The target was a DUF4376 domain-containing protein from Pseudomonadota. Its binding site consisted mostly of loops, which presented basic side chains alongside aromatic residues and prolines.

Target sequence: MGWKNVKDHYRITHIVQVVTDAICIGSPYVYNLIEISLDGRILKRYDERRNEHLERIMREMDADLDVLKRLVQAPDIFANSITVYTWEGAKILEKQCEVFGWPNVTHDGCLMYKNTFSLDKAEVISWAKISAERGVKNAQEVLNRHQKQLQESQEYLDACRLQLDALSADYPENE

Starting minibinder, 64 residues: MSDVDMIEDIMIDADEVYMDADSMKQKSPDPEIKKLLEKAKQEIENIMQPLAKIRGILKAREKQ

Co-folded model of the target and the binder:
């Protein structure tokens, strides 16, 4: 996986990360303005738009697609290996990076967000627990709302059954 | 140029300003300037919220 090879060769100042098995070049909010497959094919292009840096990157890649393919397929070389922690669901993950912190990327290509990555494992565990507690609270509120809606639906059904029963009792001639 | 392309280019411009402000903050020796640059970065993040919402609306309409 050669995300660093691509970033360094083309002198990309935008964020380069790996998302959904593609090298993505973009900005914090629009992460995938250019997408490159793991076998070095351009999946998404930035063409005929106003950002000159992104258009330069497109032109340089088009100038020699074999170079692009080799950069993507060659392993990245990292000068440092700093342990960093993050979390996904109930799992605390250990990753490596060259330089800690946003907007830097881990060795495996993950952008290090300030509120989910830390050098302190205990801090990440605390964040994960707080997030889970908020999830429980929100899920309980949703459950309570659905329980109320179910009760209201039951009351409506009961009312409709009483109406039908009354009609059947008073007007049996069409049953 | 589509409306989605246009909103994305607006967002890229804002992100680039954010990153330039961050770079200047890291290089500055003046703590008051660092504080003001951090505030400027925060305001850009706040602006990004409605821009991201607009992008979502425009993308949904393209599927129709």
């Amino acid at each position: 996986m050669g995300w660093k090879n691509v970033k360094d060769h083309y002198r990309i100042t935008h964020i380069v990360q790996v998302v959904t098995d593609a090298i993505c070049i973009g900005s914090p909010y629009v992460y995938n303005l250019i997408e490159i497959s793991l076998d070095g094919r351009i999946l998404k292009r930035y063409d005929e738009r106003r950002n000159e840096h992104l258009e330069r990157i497109m032109r340089e890649m088009d100038a020699d697609l074999d170079v692009l393919k080799r950069l993507v397929q060659a392993p990245d070389i990292f000068a440092n290996s700093i342990t960093v922690y993050t979390w996904e669901g109930a799992k605390i993950l250990e990753k490596q990076c060259e330089v800690f912190g946003w907007p830097n990327v881990t060795h495996d290509g993950c952008l290090m967000y300030k509120n989910t990555f830390s050098l302190d494992k205990a801090e990440v565990i605390s964040w994960a627990k707080i997030s889970a507690e908020r999830g429980v609270k929100n899920a309980q509120e949703v459950l309570n709302r659905h329980q109320k809606q179910l009760q209201e639906s039951q009351e409506y059904l009961d009312a409709c059954r009483l109406q039908l029963d009354a009609l059947s009792a008073d007007y049996p001639e069409n049953e | 140029m589509s409306d989605v392309d246009m909103i994305e280019d607006i967002m890229i411009d804002a992100d680039e300003v954010y990153m330039d402000a961050d770079s200047m903050k890291q290089k500055s020796p003046d703590p008051e300037i660092k504080k003001l640059l951090e505030k400027a970065k925060q305001e850009i993040e706040n602006i990004m919220q409605p821009l991201a919402k607009i992008r979502g609306i425009l993308k949904a309409r393209e599927k129709q």

All structures and outcomes were computed rather than measured, with effects judged by comparing predicted interfaces.

The binder's first helix ran along the site. Its D5, E8, D9 and D13 faced target R49 and R50, its D15 met the target loop from S27 to Y29, and its Y18 and M19 reached target W102 and P103, respectively. The second helix touched target Y29. Each mutant was made from, and compared with, the best design so far, called the parent.

## Mutant 1: D22N

The D22N swap did essentially nothing to predicted binding. In the first helix, the aspartate had no consistent partner and the asparagine only grazed target W102 and P103, suggesting that the charge mattered little in this setting. The parent was retained.

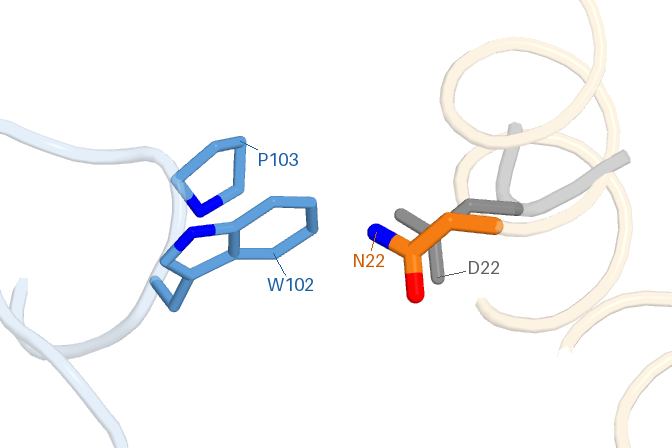
D22N beside target W102 and P103, with the old side chain in gray, the new one in orange and target residues in blue. The close-ups each come from a single predicted structure, whose polar contacts are dashed; the text goes by what most predictions agree on, which may be fewer bonds.

## Mutant 2: I12K/D15M/R55M

Adding I12K/D15M/R55M was predicted to make binding far weaker, and the swaps were discarded. In the parent, I12 rested against target L33, D15 hydrogen-bonded to target S27 and the Y29 backbone, and R55 skimmed the site from the second helix. The mutant could not be placed reliably. A charge at a hydrophobic contact and the loss of hydrogen bonds were plausible but inseparable causes.

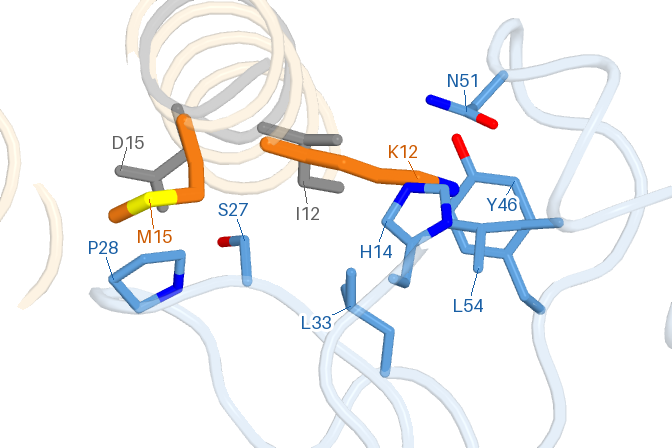
D15M and I12K laid onto the parent's pose, near target S27, P28, L33 and Y46.

## Mutant 3: E8Q/D13L/E16Y

The computation classified E8Q/D13L/E16Y as strongly affinity-reducing, so the parent stood. Along the first helix, E8 and D13 had formed salt bridges with target R49 and R50, and E16 had hydrogen-bonded to target H14 and N51. No dependable binding mode emerged for the mutant. Removing acids opposite the arginines may have been costly, but no single swap could be blamed.

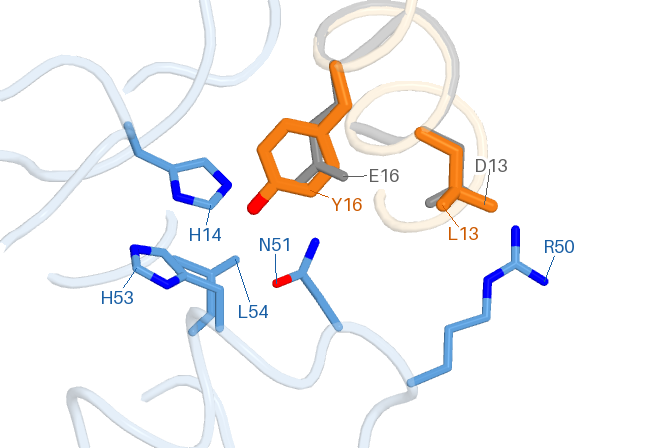
E16Y and D13L superimposed on the parent's pose, near target H14, R50 and N51.

## Mutant 4: D9G/D13E/D15T

D9G/D13E/D15T appeared to impair modelled binding severely and was dropped. Binder D9 had engaged target Y46, R49 and R50, D13 had paired with target R50, and D15 had held the target loop around S27. The mutant's position was too uncertain to assign contacts. Glycine removes the side chain and tends to destabilize helices, while threonine lacks a carboxylate, so either could have contributed.

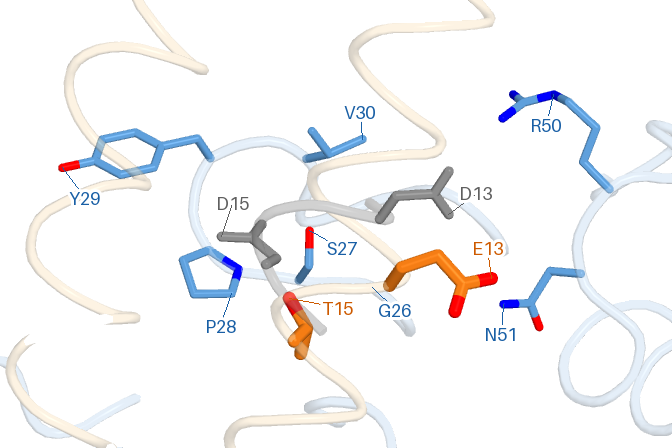
D15T and D13E with target S27, P28, Y29, R50 and N51.

## Mutant 5: D5Q/E43G/N46I

Predicted affinity after D5Q/E43G/N46I was greatly reduced, and the parent was kept. Binder D5 had formed a salt bridge and a backbone hydrogen bond with target R49, whereas E43 and N46, in the second helix, had no regular target partners. The mutant yielded no trustworthy arrangement. The lost charge was one possible cause, and disturbance of the second helix, particularly by glycine, was another.

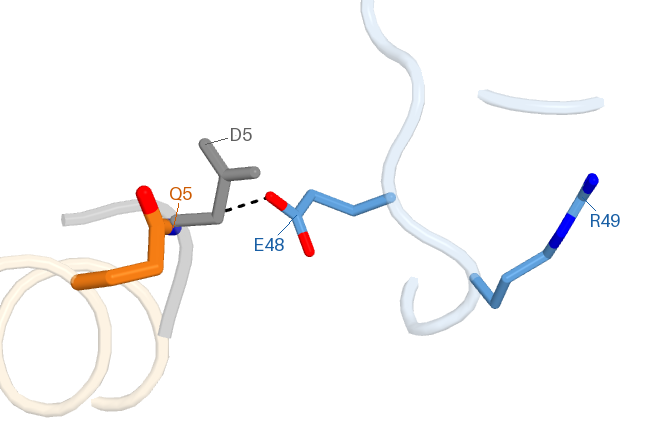
D5Q near target E48 and R49.

## Mutant 6: S2T/D5E

Relative to the parent, S2T/D5E left computed binding about the same and was not adopted. Position 2, in the binder's opening loop, remained unengaged. E5 kept the backbone hydrogen bond and packing with target R49 but lost the salt bridge, while binder D9 gained packing against target Y46. The salt bridge from position 5 therefore seemed dispensable.

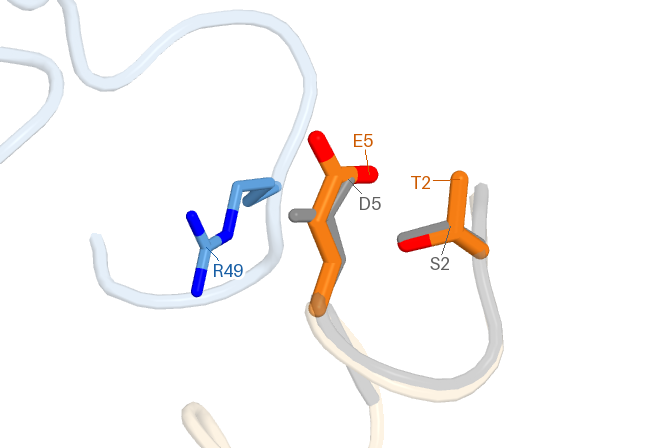
D5E and S2T with target R49.

## Mutant 7: Y18L/D22N

Introducing Y18L/D22N was expected to make binding little different, and the parent remained. Binder Y18 had leaned on target W102; L18 did not, but N22 took up contact with that ring from one helical turn away. This exchange may have balanced out, although binder M11 and Q49 also lost contacts with target Y29.

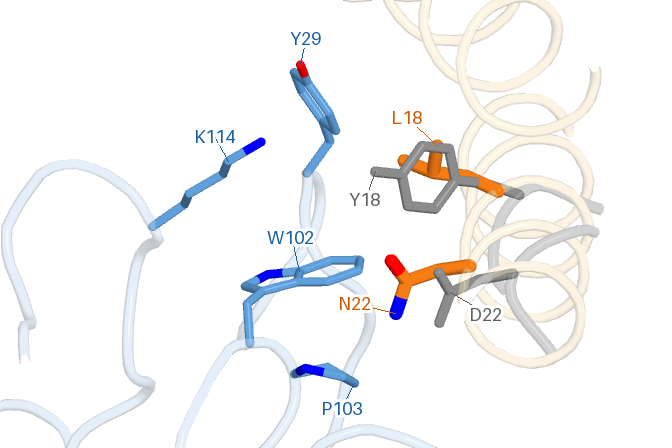
D22N and Y18L near target Y29, W102, P103 and K114.

## Mutant 8: A52M/G56A

A52M/G56A was classified as affinity-enhancing in the prediction and became the parent. In the second helix, A52 had scarcely reached target Y29, whereas M52 lay against it, although binder M11 and Q49 lost their contacts there. Position 56 had no lasting partner before or after. The longer methionine probably covered the ring better, and alanine may have steadied the helix, but neither swap was tested alone.

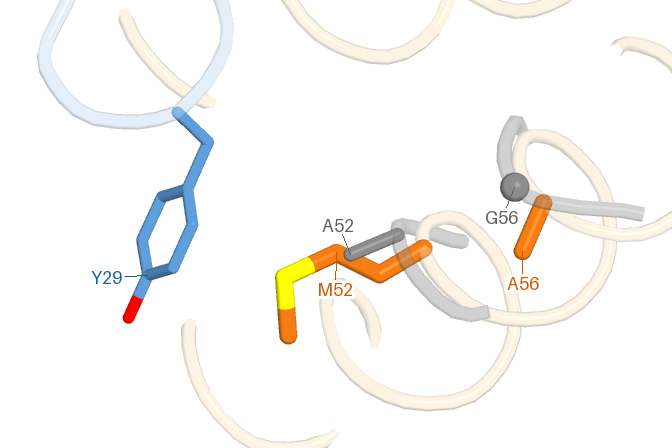
A52M and G56A with target Y29.

## Mutant 9: E16P/K41I

E16P/K41I appeared to impair predicted binding and was rejected. P16 lost the glutamate's hydrogen bonds to target H14 and N51, and neighbouring binder D15 lost contacts with target P28 and Y29. In the second helix, I41 removed a positive charge near target K114. Any relief of repulsion was presumably outweighed by proline, which cannot donate a backbone hydrogen bond and may have distorted the first helix.

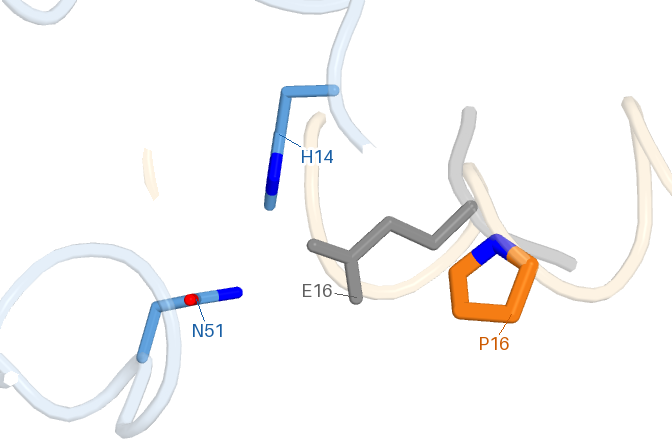
E16P beside target H14 and N51.

## Mutant 10: E16Y

Computed affinity after E16Y was improved, and the swap was carried forward. In place of hydrogen bonds to target H14 and N51, the tyrosine settled against target H14 and S27 and hydrogen-bonded to the backbone of target I15 and G26. Binder D9 and I12 also gained contacts. A ring tipped with a hydroxyl apparently suited these loops, offering both surface coverage and polar reach. The loss in mutant 3 thus more likely arose from its other swaps, although the parent had differed.

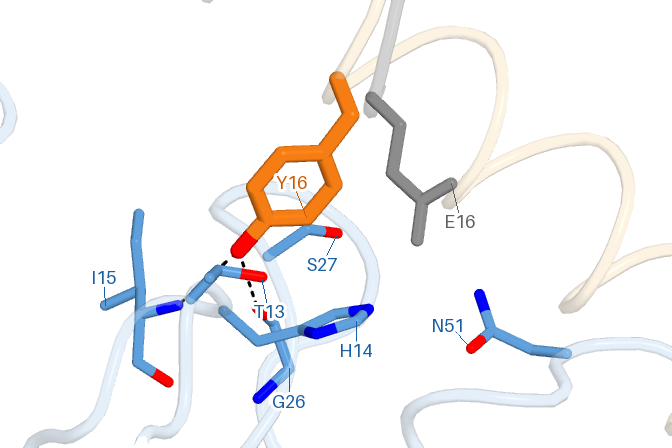
E16Y among target H14, I15, G26, S27 and N51.

## Mutant 11: D13F/D15F/M19V

The D13F/D15F/M19V mutant sharply reduced modelled binding and was set aside. F13 touched target R50 but could not form a salt bridge. F15 spread across target I15, S27, P28, Y29, W102 and P103 without the aspartate's hydrogen bonds, and the shorter V19 lost the methionine's contacts with target I15, P28, W102 and P103. New aromatic packing seemingly could not compensate for these combined losses.

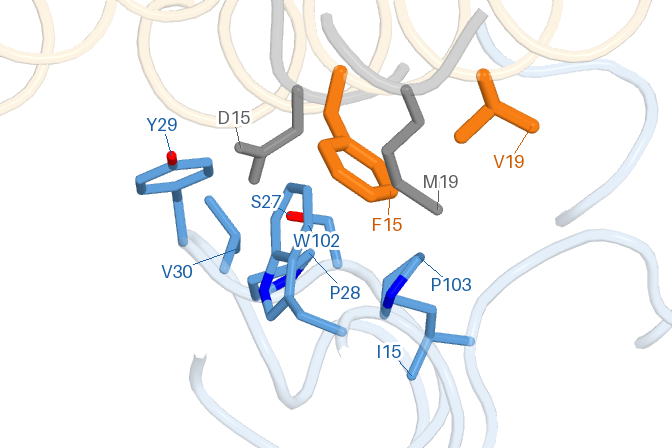
D15F and M19V with target I15, S27, P28, Y29, W102 and P103.

## Mutant 12: D5E/I12L/K53R

Adding D5E/I12L/K53R was predicted to make binding tighter, giving a new parent. Binder I12 had touched target H14, G26, S27 and L33, whereas L12 nestled against target L33 and N51. Position 5 gave up its salt bridge to target R49 as binder E8 gained one, and position 53, in the second helix, stayed unengaged. Since D5E had been part of a neutral pair, leucine's different branching was a plausible, though unisolated, source of the gain.

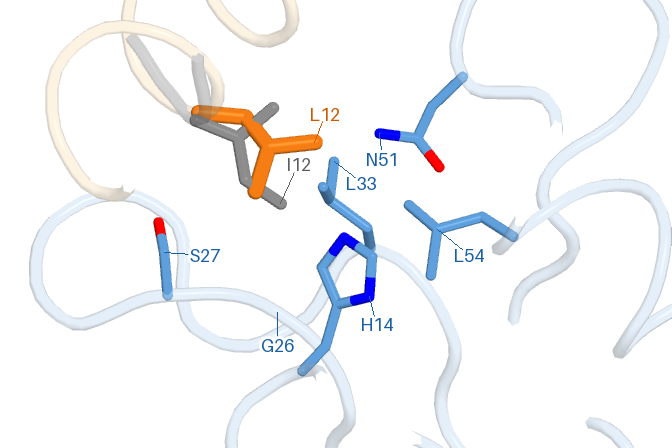
I12L near target H14, G26, S27, L33 and N51.

## Mutant 13: I33V/R61Q

The prediction classed I33V/R61Q as affinity-neutral, and neither swap was kept. Both positions lay in the second helix and lacked persistent target contacts in either form, consistent with the absence of an effect.

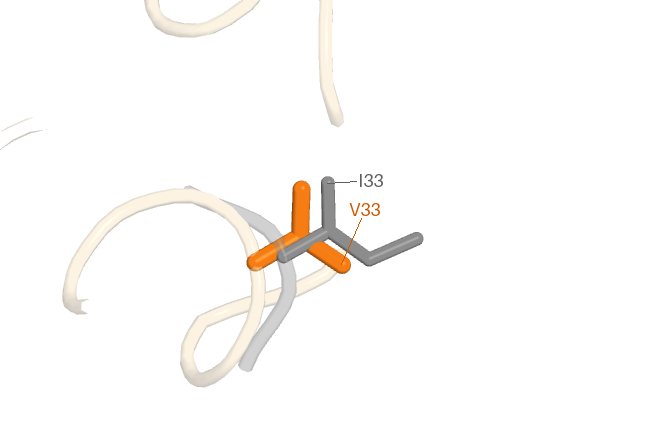
I33V, with no target residue close enough to be drawn.

## Mutant 14: Y18L/K41E/L58Y

Y18L/K41E/L58Y appeared to improve computed binding and became the parent. Binder K41 had placed a like charge beside target K114, and E41 formed a salt bridge with it, although binder K25 now lay near that lysine. L18 preserved contact with target W102, while position 58 remained off the interface. Turning repulsion into attraction was the likeliest explanation, but K41E was not examined alone.

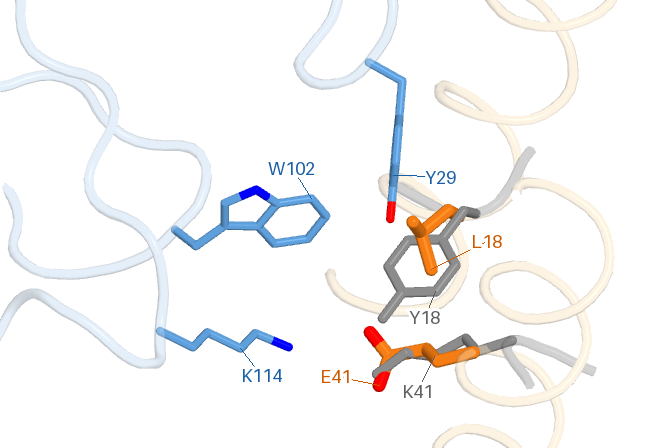
Y18L and K41E with target Y29, W102 and K114.

## Mutant 15: E45H

Expected affinity after E45H was essentially unchanged, so the parent stood. From the second helix, histidine lay against target Y29 and hydrogen-bonded to it just as glutamate had, suggesting that either polar side chain served. Binder Y16 lost contacts with target I15 and S27 at no evident cost.

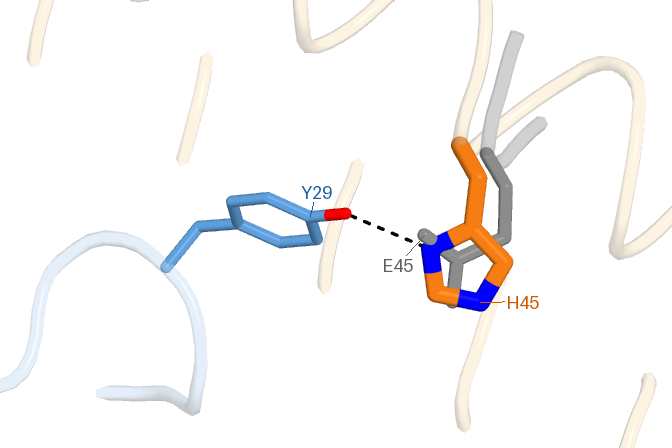
E45H beside target Y29.

## Mutant 16: D13E

D13E had virtually no effect on predicted binding and was not taken forward. The aspartate's salt bridge to target R50 gave way to a marginal contact with target N51, and binder D9 also lost contacts with target R50. These losses did not explain the neutral result, beyond suggesting some tolerance around this arginine.

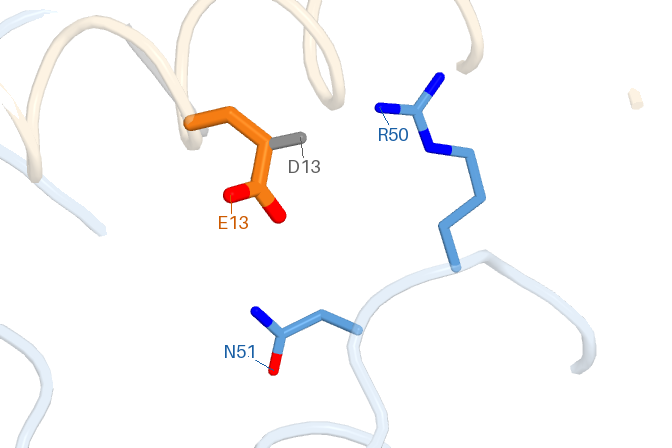
D13E near target R50 and N51.

## Mutant 17: E41R/E45H

Introducing E41R/E45H was expected to make binding weaker, and the parent was retained. R41 lost the salt bridge to target K114, while H45 maintained the contacts with target Y29. Because E45H alone had been neutral in the same parent, the charge reversal at position 41 was the probable cause.

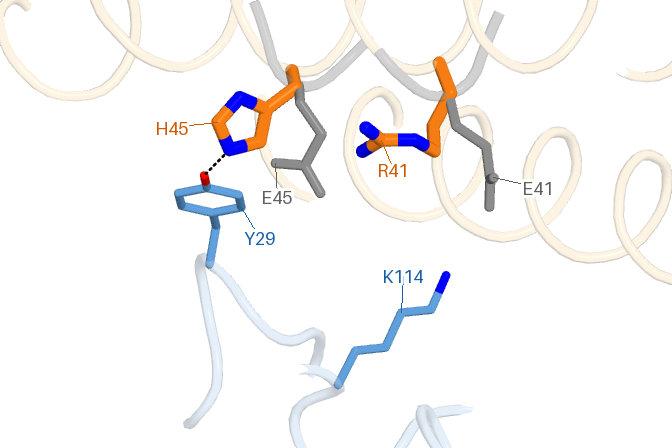
E45H and E41R with target Y29 and K114.

## Mutant 18: M6E

M6E was computed to be affinity-neutral and was not adopted. Although position 6 lay among the first helix's arginine-facing acids, neither side chain engaged the target consistently. Extra negative charge apparently offered little without a partner.

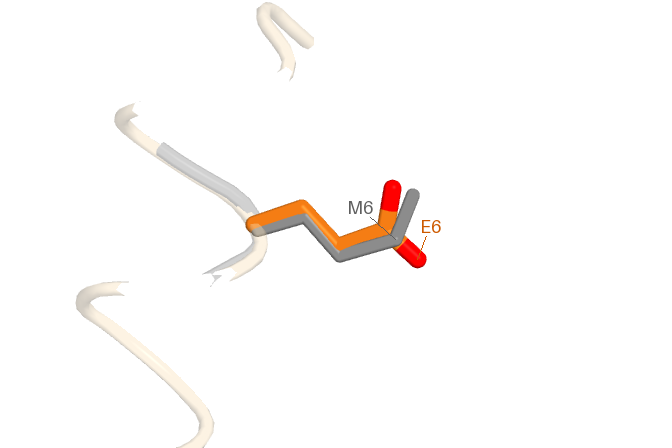
M6E, with no target residue near enough to be shown.

## The resulting design

The best design overall was mutant 14, which carried D5E/I12L/E16Y/Y18L/K41E/A52M/K53R/G56A/L58Y relative to the start. It was predicted to bind far better than the starting design, with a confidently modelled interface.

Final sequence: MSDVEMIEDIMLDADYVLMDADSMKQKSPDPEIKKLLEKAEQEIENIMQPLMRIRAIYKAREKQ

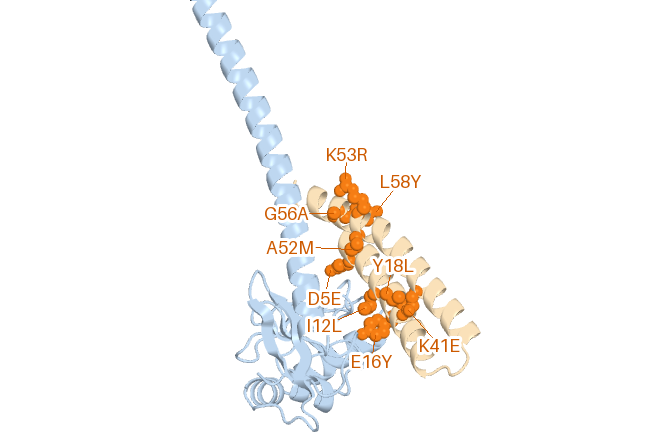
The whole final complex, with the target in pale blue, the binder in pale orange and side chains that differ from the start as orange spheres.

## What the predictions favored

The predictions favored a first helix that presented acids at positions 5, 9 and 13 to target R49 and R50, with some latitude between aspartate and glutamate at 5 and 13. At the centre, they favored leucine at 12 against target L33, a hydrogen-bonding aspartate at 15 for the target S27 to Y29 loop, and tyrosine at 16 reaching the target backbone, the only gain traced to a lone swap. Hydrophobic side chains at 18 and 19, including a long methionine at 19, covered the region around target W102. On the second helix, the preferred design placed an acid at 41 opposite target K114 and surrounded target Y29 with methionines at 48 and 52 and hydrogen-bonding residues at 45 and 55.

The predictions disfavored a positive charge at binder position 41. They also went against mutants that put proline or glycine into the helices, placed lysine at 12, replaced D15, shortened M19 or removed several arginine-facing acids, although those lessons rested on combined swaps. Additional hydrophobic contact was best sought where it left the charge pairing and the hydrogen bonds of D15 intact.